# Exploring a nanobody's interface with CutA

The starting design was a nanobody modelled against a mostly helical face of CutA, a divalent-cation tolerance protein from Rhodospirillales. All structures and binding changes here were computed rather than measured.

Target sequence: MTEDSLCFVYITASSKGEANSIGELLVQQKLAACVNIFDEMTSIYRWQGKIEKSSEFVIIAKTHQLLVDDLCEKVKQIHSYECPCIVSIPVEGGNHEFLDWIGQQVIERK

Starting nanobody: QVQLVESGGGLVQAEGSLRLSCLVSGDIGEFYVLGWYRQAPGKQREFVARIASNDDTAYADSVRGRFTISKDNSKKTLYLQMGSLQPEDTAVYYCRLVSYDDYWGQGTQVTVSS

Backbone model:
């Protein structure tokens, strides 16, 4: 997989255990080269007419854009939310050795 | 090569208990999620419970406190202990594995009579 069209995928989860399960599956399946899991954060949002506040966990998966659909489907299969936050953010550049390493770790797509 | 075989379904009276088993065979990898889903007649298949390789569990609200999911790694078996059963729990129960692929068992019928 080339460095062109590399991306980060931002994912939220309801618990640390869920975040760990997501990260472990993505790396094992080579849908992501690696993941970062951040400690608990506060989410503030509007739900059913009310402003809600809850605790969540952030996962950053580092992968190739061609794998985002497969990654999203895998995450939806195990996620506790009906409509989980799973969004890609393109990588425009950086340390080329690291970017090349990302492409080497994931499933090759055409 | 991955196979999931459910057992333990049957007819039980309301307020009774039942234990479902799912024997898992094949290479499922180090990290995975096992779960139970159910489908009542005329309804969509719905989530019941899941347990991940790291032992993280989750339950549908309708079964929380009544059902317990567990696994025995040495026997490669997933369990669902169902207590305080009610007629609305009547369904075909399916074992599911999410690992390299998304795998489903053939299901086992649970019928709860009033």
């Amino acid at each position: 997989m080339t460095e062109d069209s590399l991306c980060f995928v931002y994912i939220t989860a309801s618990s640390k255990g869920e975040a760990n399960s997501i990260g472990e599956l993505l790396v094992q399946q080579k849908l992501a080269a690696c993941v970062n899991i951040f400690d608990e954060m506060t989410s503030i949002y509007r739900w059913q007419g009310k402003i809600e506040k809850s605790s969540e966990f952030v996962i950053i998966a580092k992968t190739h854009q061609l794998l985002v659909d497969d990654l999203c489907e895998k995450v939806k299969q195990i996620h506790s939310y009906e409509c989980p936050c799973i969004v890609s953010i393109p990588v425009e550049g950086g340390n080329h050795e690291f970017l090349d390493w990302i492409g080497q770790q994931v499933i090759e797509r055409k | 090569q991955v196979q999931l075989v459910e057992s333990g379904g049957g007819l039980v009276q309301a307020e009774g208990s039942l234990r479902l088993s799912c024997l898992v065979s094949g290479d499922i990898g180090e990290f995975y999620v096992l779960g139970w889903y159910r489908q009542a007649p005329g309804k969509q298949r719905e989530f019941v419970a899941r347990i991940a390789s790291n032992d993280d569990t989750a339950y549908a609200d309708s079964v929380r406190g009544r059902f317990t999911i567990s696994k025995d790694n040495s026997k490669k078996t997933l369990y669902l202990q169902m207590g305080s059963l009610q007629p609305e729990d009547t369904a075909v129960y399916y074992c599911r594995l999410v690992s390299y692929d998304d795998y489903w068992g053939q299901g086992t019928q649970v019928t709860v009579s009033s």

Numbering runs sequentially along each chain, not by an antibody scheme. The nanobody's CDR1 loop lay against target Glu24 and Gln28. CDR2 reached target Gly17, Ser21 and Ser80, and its Arg50 formed a salt bridge with target Glu18. CDR3 spanned target Gln28, Gln29, Lys74, Gln77 and Ile78.

Every substitution was made in the nanobody, and each mutant was compared with the parent sequence, meaning the best design so far.

## 1. Ser53Gln + Asp102Ser

Ser53 in CDR2 grazed target Glu24, while Asp102 in CDR3 rested on target Gln77. For binding CutA, the pair was predicted to be highly unfavorable. No reliable pose emerged, leaving the cause open.

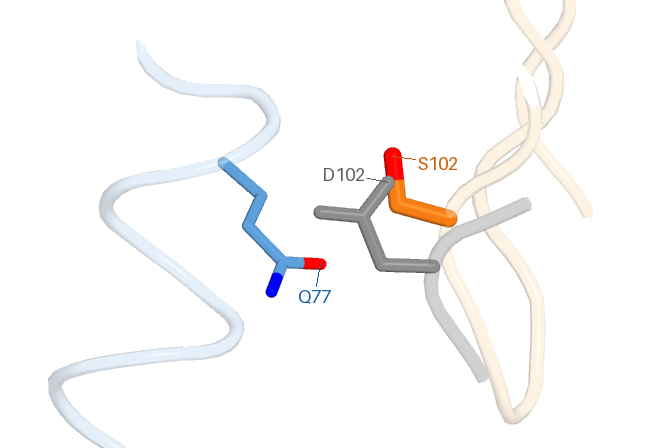
Asp102Ser near target Gln77, with the old side chain gray, the new one orange and target residues blue. Here and below, any dashes link polar atoms that lie close in one sampled model; the description keeps to bonds found in a majority of the models.

## 2. Phe31His + Asp102Ser

Phe31 in CDR1 lay against target Glu24 and Gln28, and Asp102 against target Gln77. The change hurt predicted binding. His31 added a hydrogen bond to target Glu24, but Ser102 only brushed target Gln77. CDR3 also lost hydrogen bonds to target Gln77 and Lys74, which may have outweighed the gain.

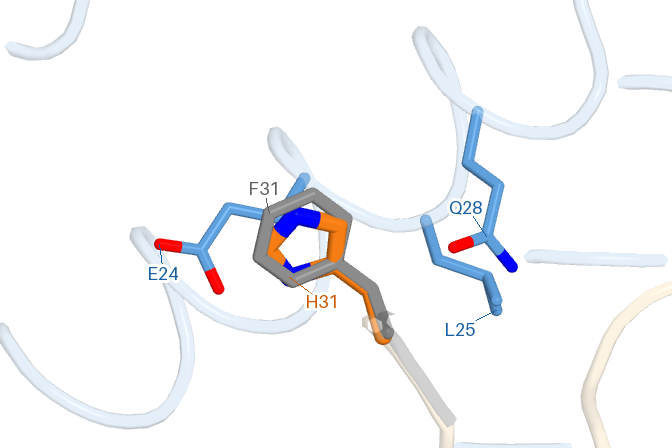
Phe31His beside target Glu24, Leu25 and Gln28.

## 3. Ser99Asn + Asp102Asn

In CDR3, Ser99 made backbone hydrogen bonds to target Gln29 and Lys74, and Asp102 touched target Gln77. This mutant was expected to bind far more weakly than the parent. Its placement was uncertain, though a bulkier Asn99 could have disturbed the closely held backbone.

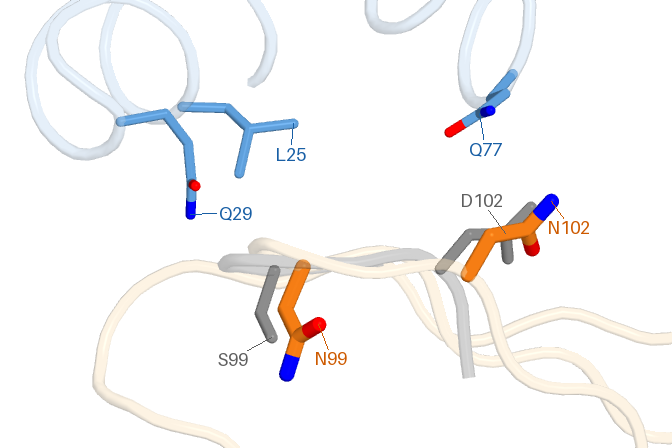
Ser99Asn + Asp102Asn with target Leu25, Gln29 and Gln77.

## 4. Tyr100Ile + Asp102Tyr

CDR3's Tyr100 leaned on target Gln28, and Asp102 on target Gln77. With both replaced, the modelled interaction was strongly disfavored. There was no dependable pose, but losing the loop's only acidic residues near target Lys74 was conceivably part of the problem.

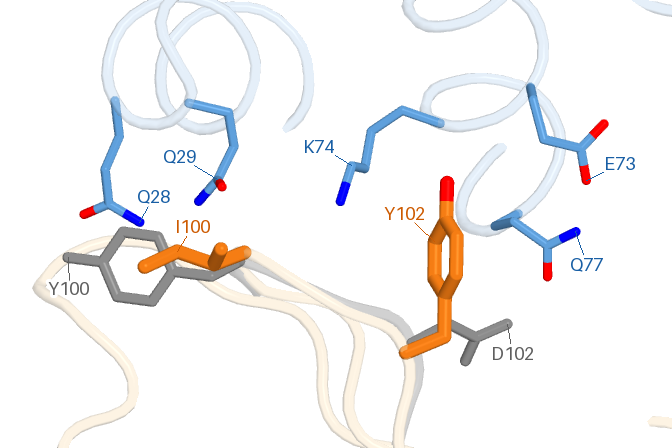
Tyr100Ile + Asp102Tyr among target Gln28, Lys74 and Gln77.

## 5. Asn54Thr + Tyr100His

Asn54 in CDR2 hydrogen-bonded to target Ser21, and Tyr100 met target Gln28. The substitutions were predicted to work heavily against complex formation. The nanobody found no convincing position; the shorter threonine may have fallen short of asparagine's partner.

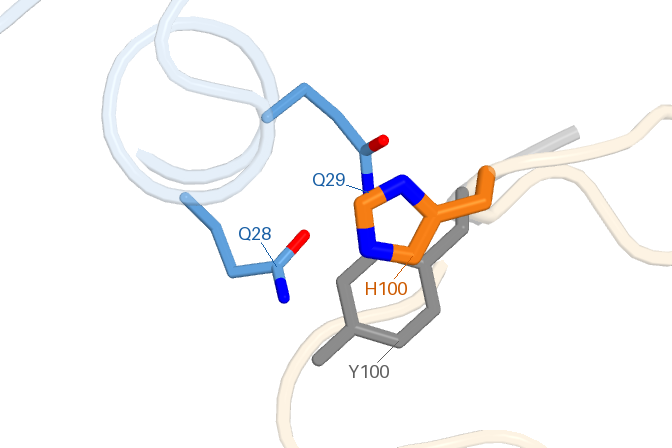
Tyr100His near target Gln28 and Gln29.

## 6. Phe31Tyr + Asp55Gly + Ala58Asn

Phe31 covered target Glu24 and Gln28, whereas CDR2's Asp55 and Ala58 had no lasting contacts. The computed effect on binding was unfavorable. Tyr31 kept the same partners, and Gly55 and Asn58 gained none. Binder Arg50 traded its salt bridge to target Glu18 for contact with target Ile78, although that alone need not explain the decline.

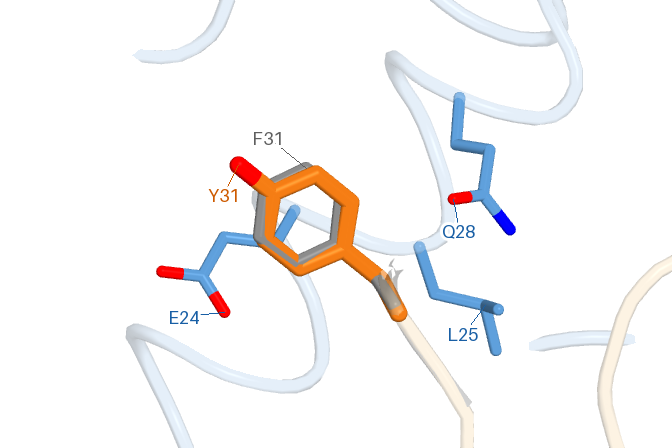
Phe31Tyr beside target Glu24, Leu25 and Gln28.

## 7. Gly29Ser + Ser53Ile

Gly29 in CDR1 skimmed target Gln28, and Ser53 skimmed target Glu24. The change badly hurt predicted binding and left no trustworthy pose. Both side chains grew, so crowding or lost glycine flexibility were possible causes.

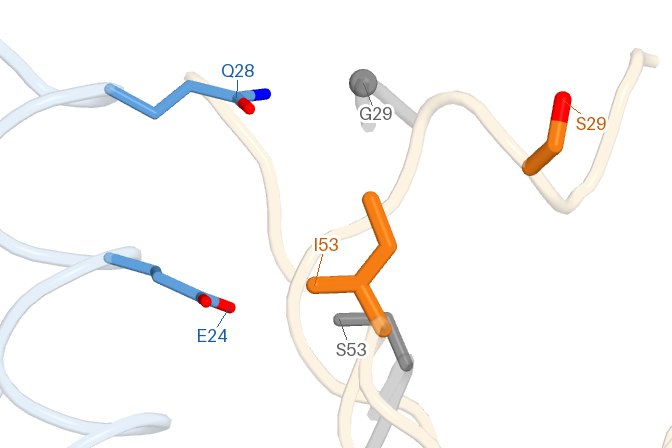
Ser53Ile + Gly29Ser near target Glu24 and Gln28.

## 8. Glu30Leu + Phe31Gln + Val98Leu

Glu30 and Phe31 both made backbone hydrogen bonds to target Gln28, while CDR3's Val98 sat against target Gln77 and Ile78. Much weaker binding was expected of this mutant. With two loops altered and no credible pose, no single substitution could be blamed.

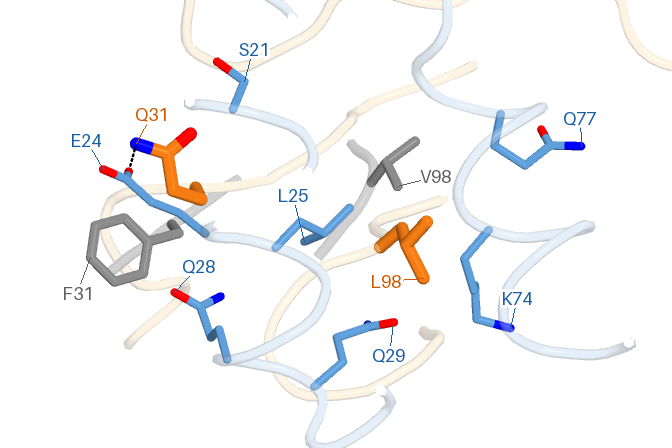
Val98Leu + Phe31Gln among target Glu24, Leu25, Gln28 and Gln77.

## 9. Phe31Glu + Asp102Arg

Phe31 contacted target Glu24 and Gln28, and Asp102 target Gln77. Here the predicted interaction was sharply disfavored, with no settled pose. Repulsion was plausible, since the parent's geometry would put Glu31 near target Glu24 and Arg102 near target Lys74.

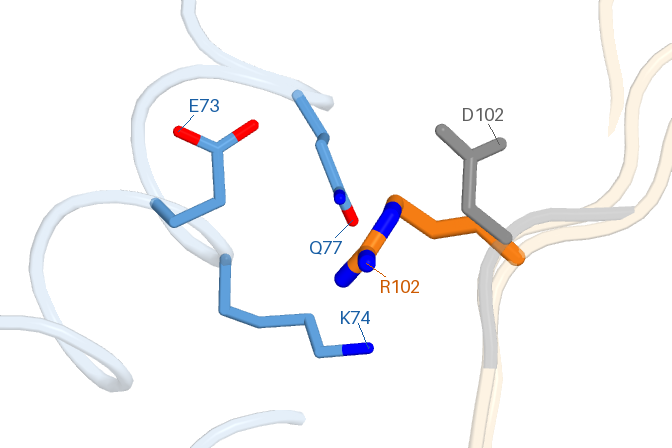
Asp102Arg laid onto the parent's pose, with target Glu73, Lys74 and Gln77.

## 10. Gly29Arg + Phe31Met + Arg96Ile

Gly29 and Phe31 bordered target Gln28, and CDR3's Arg96 hydrogen-bonded to the backbone of target Gln77. In the prediction, the trio strongly opposed complex formation. No pose was reliable, but isoleucine's side chain cannot donate hydrogen bonds as arginine's does, which may have mattered.

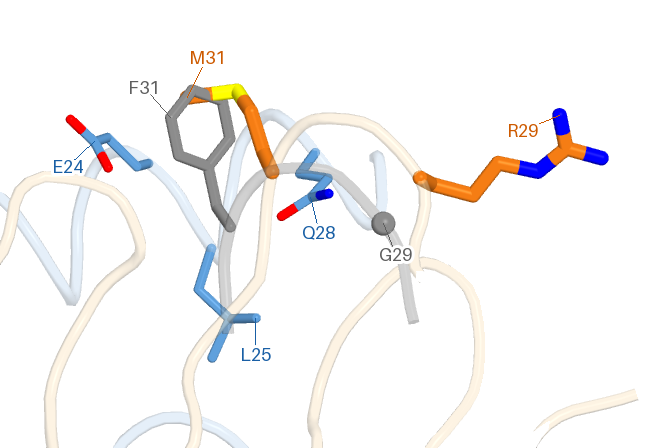
Phe31Met + Gly29Arg near target Glu24, Leu25 and Gln28.

## 11. Phe31Asn + Tyr100Thr + Asp102His

Phe31 and Tyr100 both pressed on target Gln28, and Asp102 on target Gln77. The computed verdict on binding was very unfavorable. Three contact residues changed together, and the uncertain placement offered no explanation.

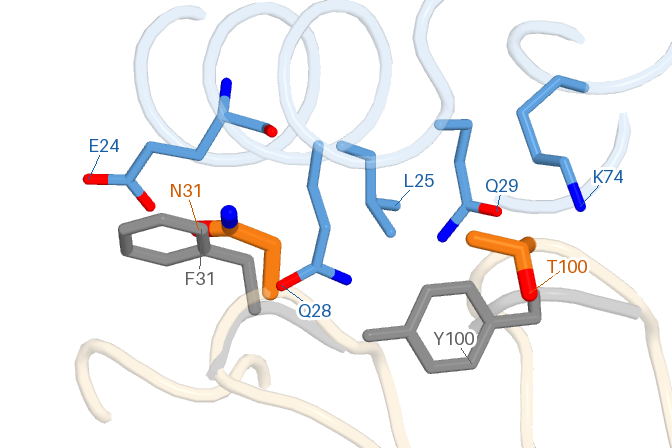
Phe31Asn + Tyr100Thr laid onto the parent's pose, with target Glu24, Gln28 and Lys74.

## 12. Gly29Ile + Tyr100Phe

Gly29 lightly touched target Gln28, and Tyr100 rested against it. The change greatly harmed predicted binding, and no clear pose resulted. Every replacement of Gly29 had now fared poorly, hinting that the loop needed glycine, though none was tested alone.

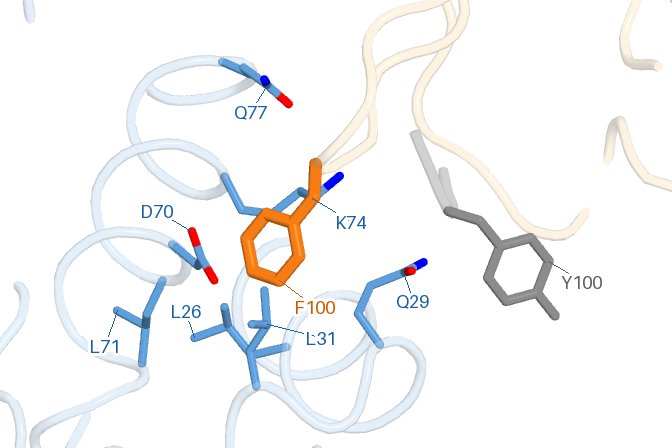
Tyr100Phe laid onto the parent's pose, with target Gln29, Lys74 and Gln77.

## 13. Ala58Asn + Tyr100Glu

Ala58 had no stable partner, and Tyr100 lay on target Gln28. This mutant was expected to bind more tightly, and it became the parent sequence.

Glu100 made a backbone hydrogen bond to target Lys74, whose positive charge may also have suited an acidic neighbor. Asn58 just reached target Ser80. Binder Arg50 exchanged its salt bridge to target Glu18 for a hydrogen bond to the backbone of target His79, while Ser99 lost its bond to target Gln29. Ala58Asn had also appeared in the weaker mutant 6, but neither substitution was isolated.

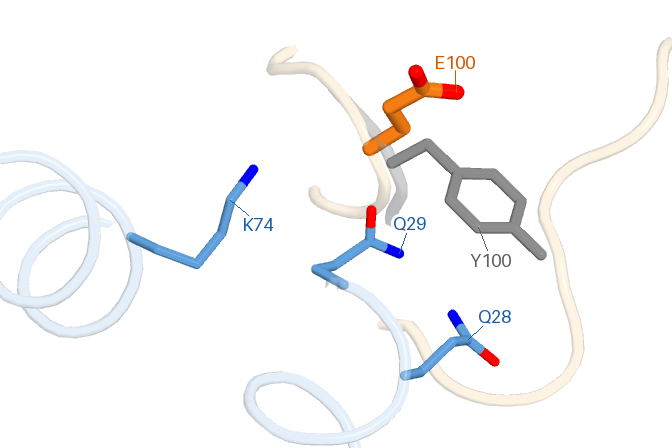
Tyr100Glu with target Gln28, Gln29 and Lys74.

## 14. Phe31Thr + Ala52Ser + Asn54Arg

In the new parent, Phe31 met target Glu24 and Gln28, Ala52 grazed target Ser21, and Asn54 bonded to the backbone of target Gly17. The mutant's modelled interaction was heavily disfavored.

Thr31 added contact with target Leu25, Ser52 brushed target Ser21 and Glu24, and Arg54 formed a salt bridge with target Glu24. However, binder Asp56 now sat near that same glutamate, and Glu30 lost its bond to target Gln28. These contacts did not clearly explain so large a drop.

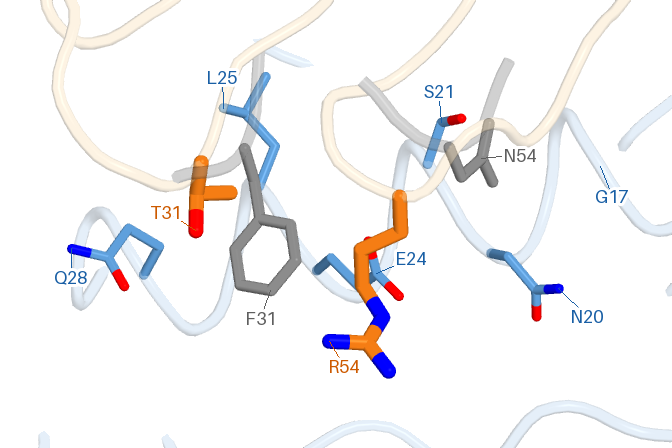
Phe31Thr + Asn54Arg among target Gly17, Glu24, Leu25 and Gln28.

## 15. Phe31Thr + Arg50Thr + Ala52Ser

Phe31 again started on target Glu24 and Gln28, and Ala52 beside target Ser21. Arg50 touched target Ile78 and bonded to the backbone of target His79. The combination was predicted to favor complex formation, and it became the parent sequence.

Thr31 settled against target Leu25 and Gln28, and Ser52 against target Ser21, while Thr50 only skimmed target Ile78. Binder Asn54 switched its hydrogen bond to target Glu24, and framework Phe47 reached target Ser80. Mutant 14 shared Thr31 and Ser52, so the difference lay in shortening Arg50, keeping Asn54, or both. Less bulk may have let CDR2 sit more snugly.

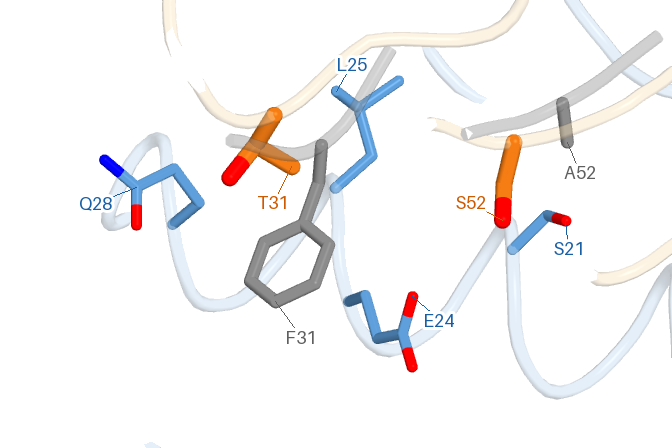
Phe31Thr + Ala52Ser with target Ser21, Glu24, Leu25 and Gln28.

## 16. Thr57Leu + Val98Tyr

CDR2's Thr57 lay loosely near target Ser15, Gly17 and Glu18, and Val98 nestled against target Gln77 and Ile78. The pair was highly unfavorable for predicted binding. Leu57 stayed peripheral, while Tyr98 reached target Leu25 and hydrogen-bonded to target Lys74 and Gln77. Yet binder Glu100 and Asp102 lost their contacts, suggesting that the ring displaced its neighbors.

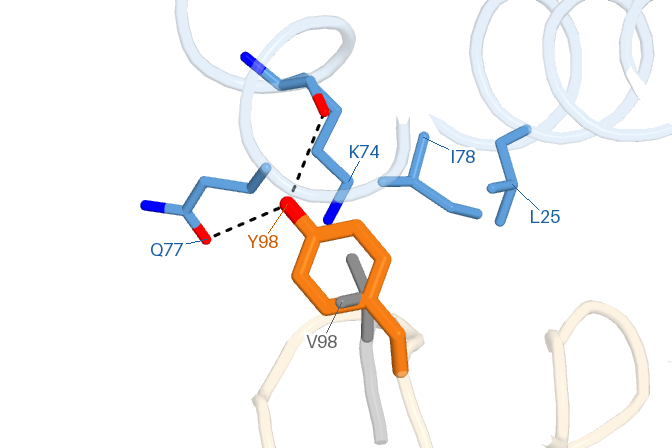
Val98Tyr among target Leu25, Lys74, Gln77 and Ile78.

## 17. Ser52Gly + Asp102Pro

Ser52 rested on target Ser21, and Asp102 on target Gln77. The change severely hurt computed binding. Pro102 kept its contact, but Gly52 had none, and binder Asp56 lost a hydrogen bond to target Asn20. A looser CDR2 or a constrained, less acidic CDR3 could have been responsible.

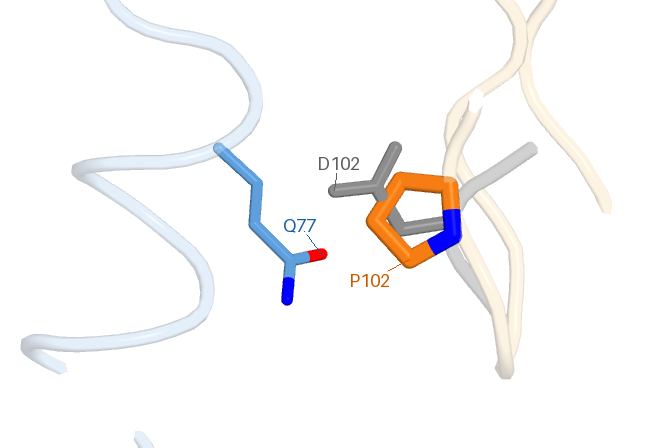
Asp102Pro beside target Gln77.

## 18. Tyr32Trp + Asn58Gly + Arg96Asn

CDR1's Tyr32 grazed target Leu25. Asn58 by now hydrogen-bonded to target Ser14, Ser15 and Glu18, and Arg96 to the backbone of target Gln77. Far weaker binding was expected, and no firm pose emerged. Removing two hydrogen-bonding anchors together was a plausible cause.

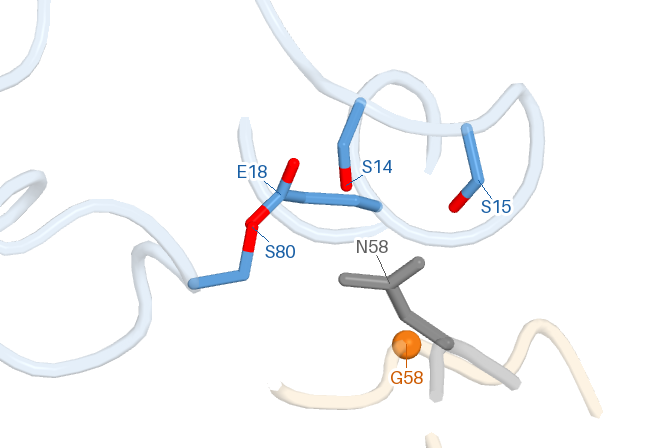
Asn58Gly near target Ser14, Ser15, Glu18 and Ser80.

## 19. Asn54Tyr + Thr57Val + Val98Phe

Asn54 bonded to target Glu24, Thr57 skirted target Ser15, Gly17 and Glu18, and Val98 touched target Gln77 and Ile78. The predicted interaction was strongly disfavored.

Tyr54 touched target Glu24 without the hydrogen bond, Val57 changed little, and Phe98 reached target Leu25. Binder Asp102 gained a salt bridge to target Lys74, but Asn58 and Arg96 lost bonds to target Ser14 and Gln77, respectively. The larger rings may have shifted the fit.

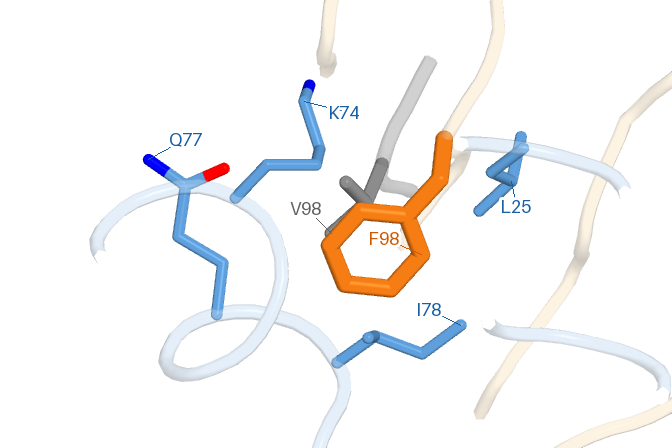
Val98Phe among target Leu25, Lys74, Gln77 and Ile78.

## What CutA wants from a binder

The best design was mutant 15, carrying Phe31Thr + Arg50Thr + Ala52Ser + Ala58Asn + Tyr100Glu. Its interface was confidently modelled, and its predicted binding was far better than the starting design's.

Final nanobody: QVQLVESGGGLVQAEGSLRLSCLVSGDIGETYVLGWYRQAPGKQREFVATISSNDDTNYADSVRGRFTISKDNSKKTLYLQMGSLQPEDTAVYYCRLVSEDDYWGQGTQVTVSS

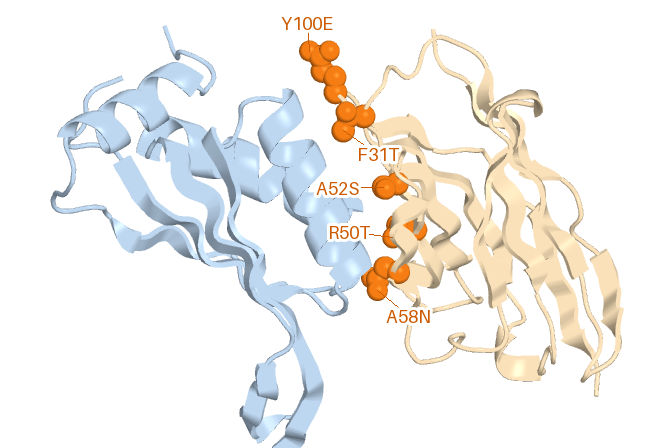
The final complex, with CutA pale blue, the nanobody pale orange and side chains that differ from the start as orange spheres.

The predictions favored compact side chains against the target's helices: Thr31 on target Leu25 and Gln28, Ser52 on target Ser21, and Val33 and Val98 on target Ile78, with a short Thr50 nearby. Around these they favored hydrogen-bonding residues: Asn54 for target Glu24, Asp56 for target Asn20, Asn58 for target Ser14, Ser15 and Glu18, and Arg96 for the backbone of target Gln77. In CDR3, the preferred arrangement had Ser99 and acidic Glu100 bonding through their backbones to target Lys74, and Asp102 on target Gln77.

The predictions argued against enlarging the binder's Val98 or replacing Gly29, Asn54, Arg96 or Asp102, although every substitution was tested alongside others. Extra contacts or a new salt bridge did not ensure better predicted binding, particularly when existing hydrogen bonds were lost.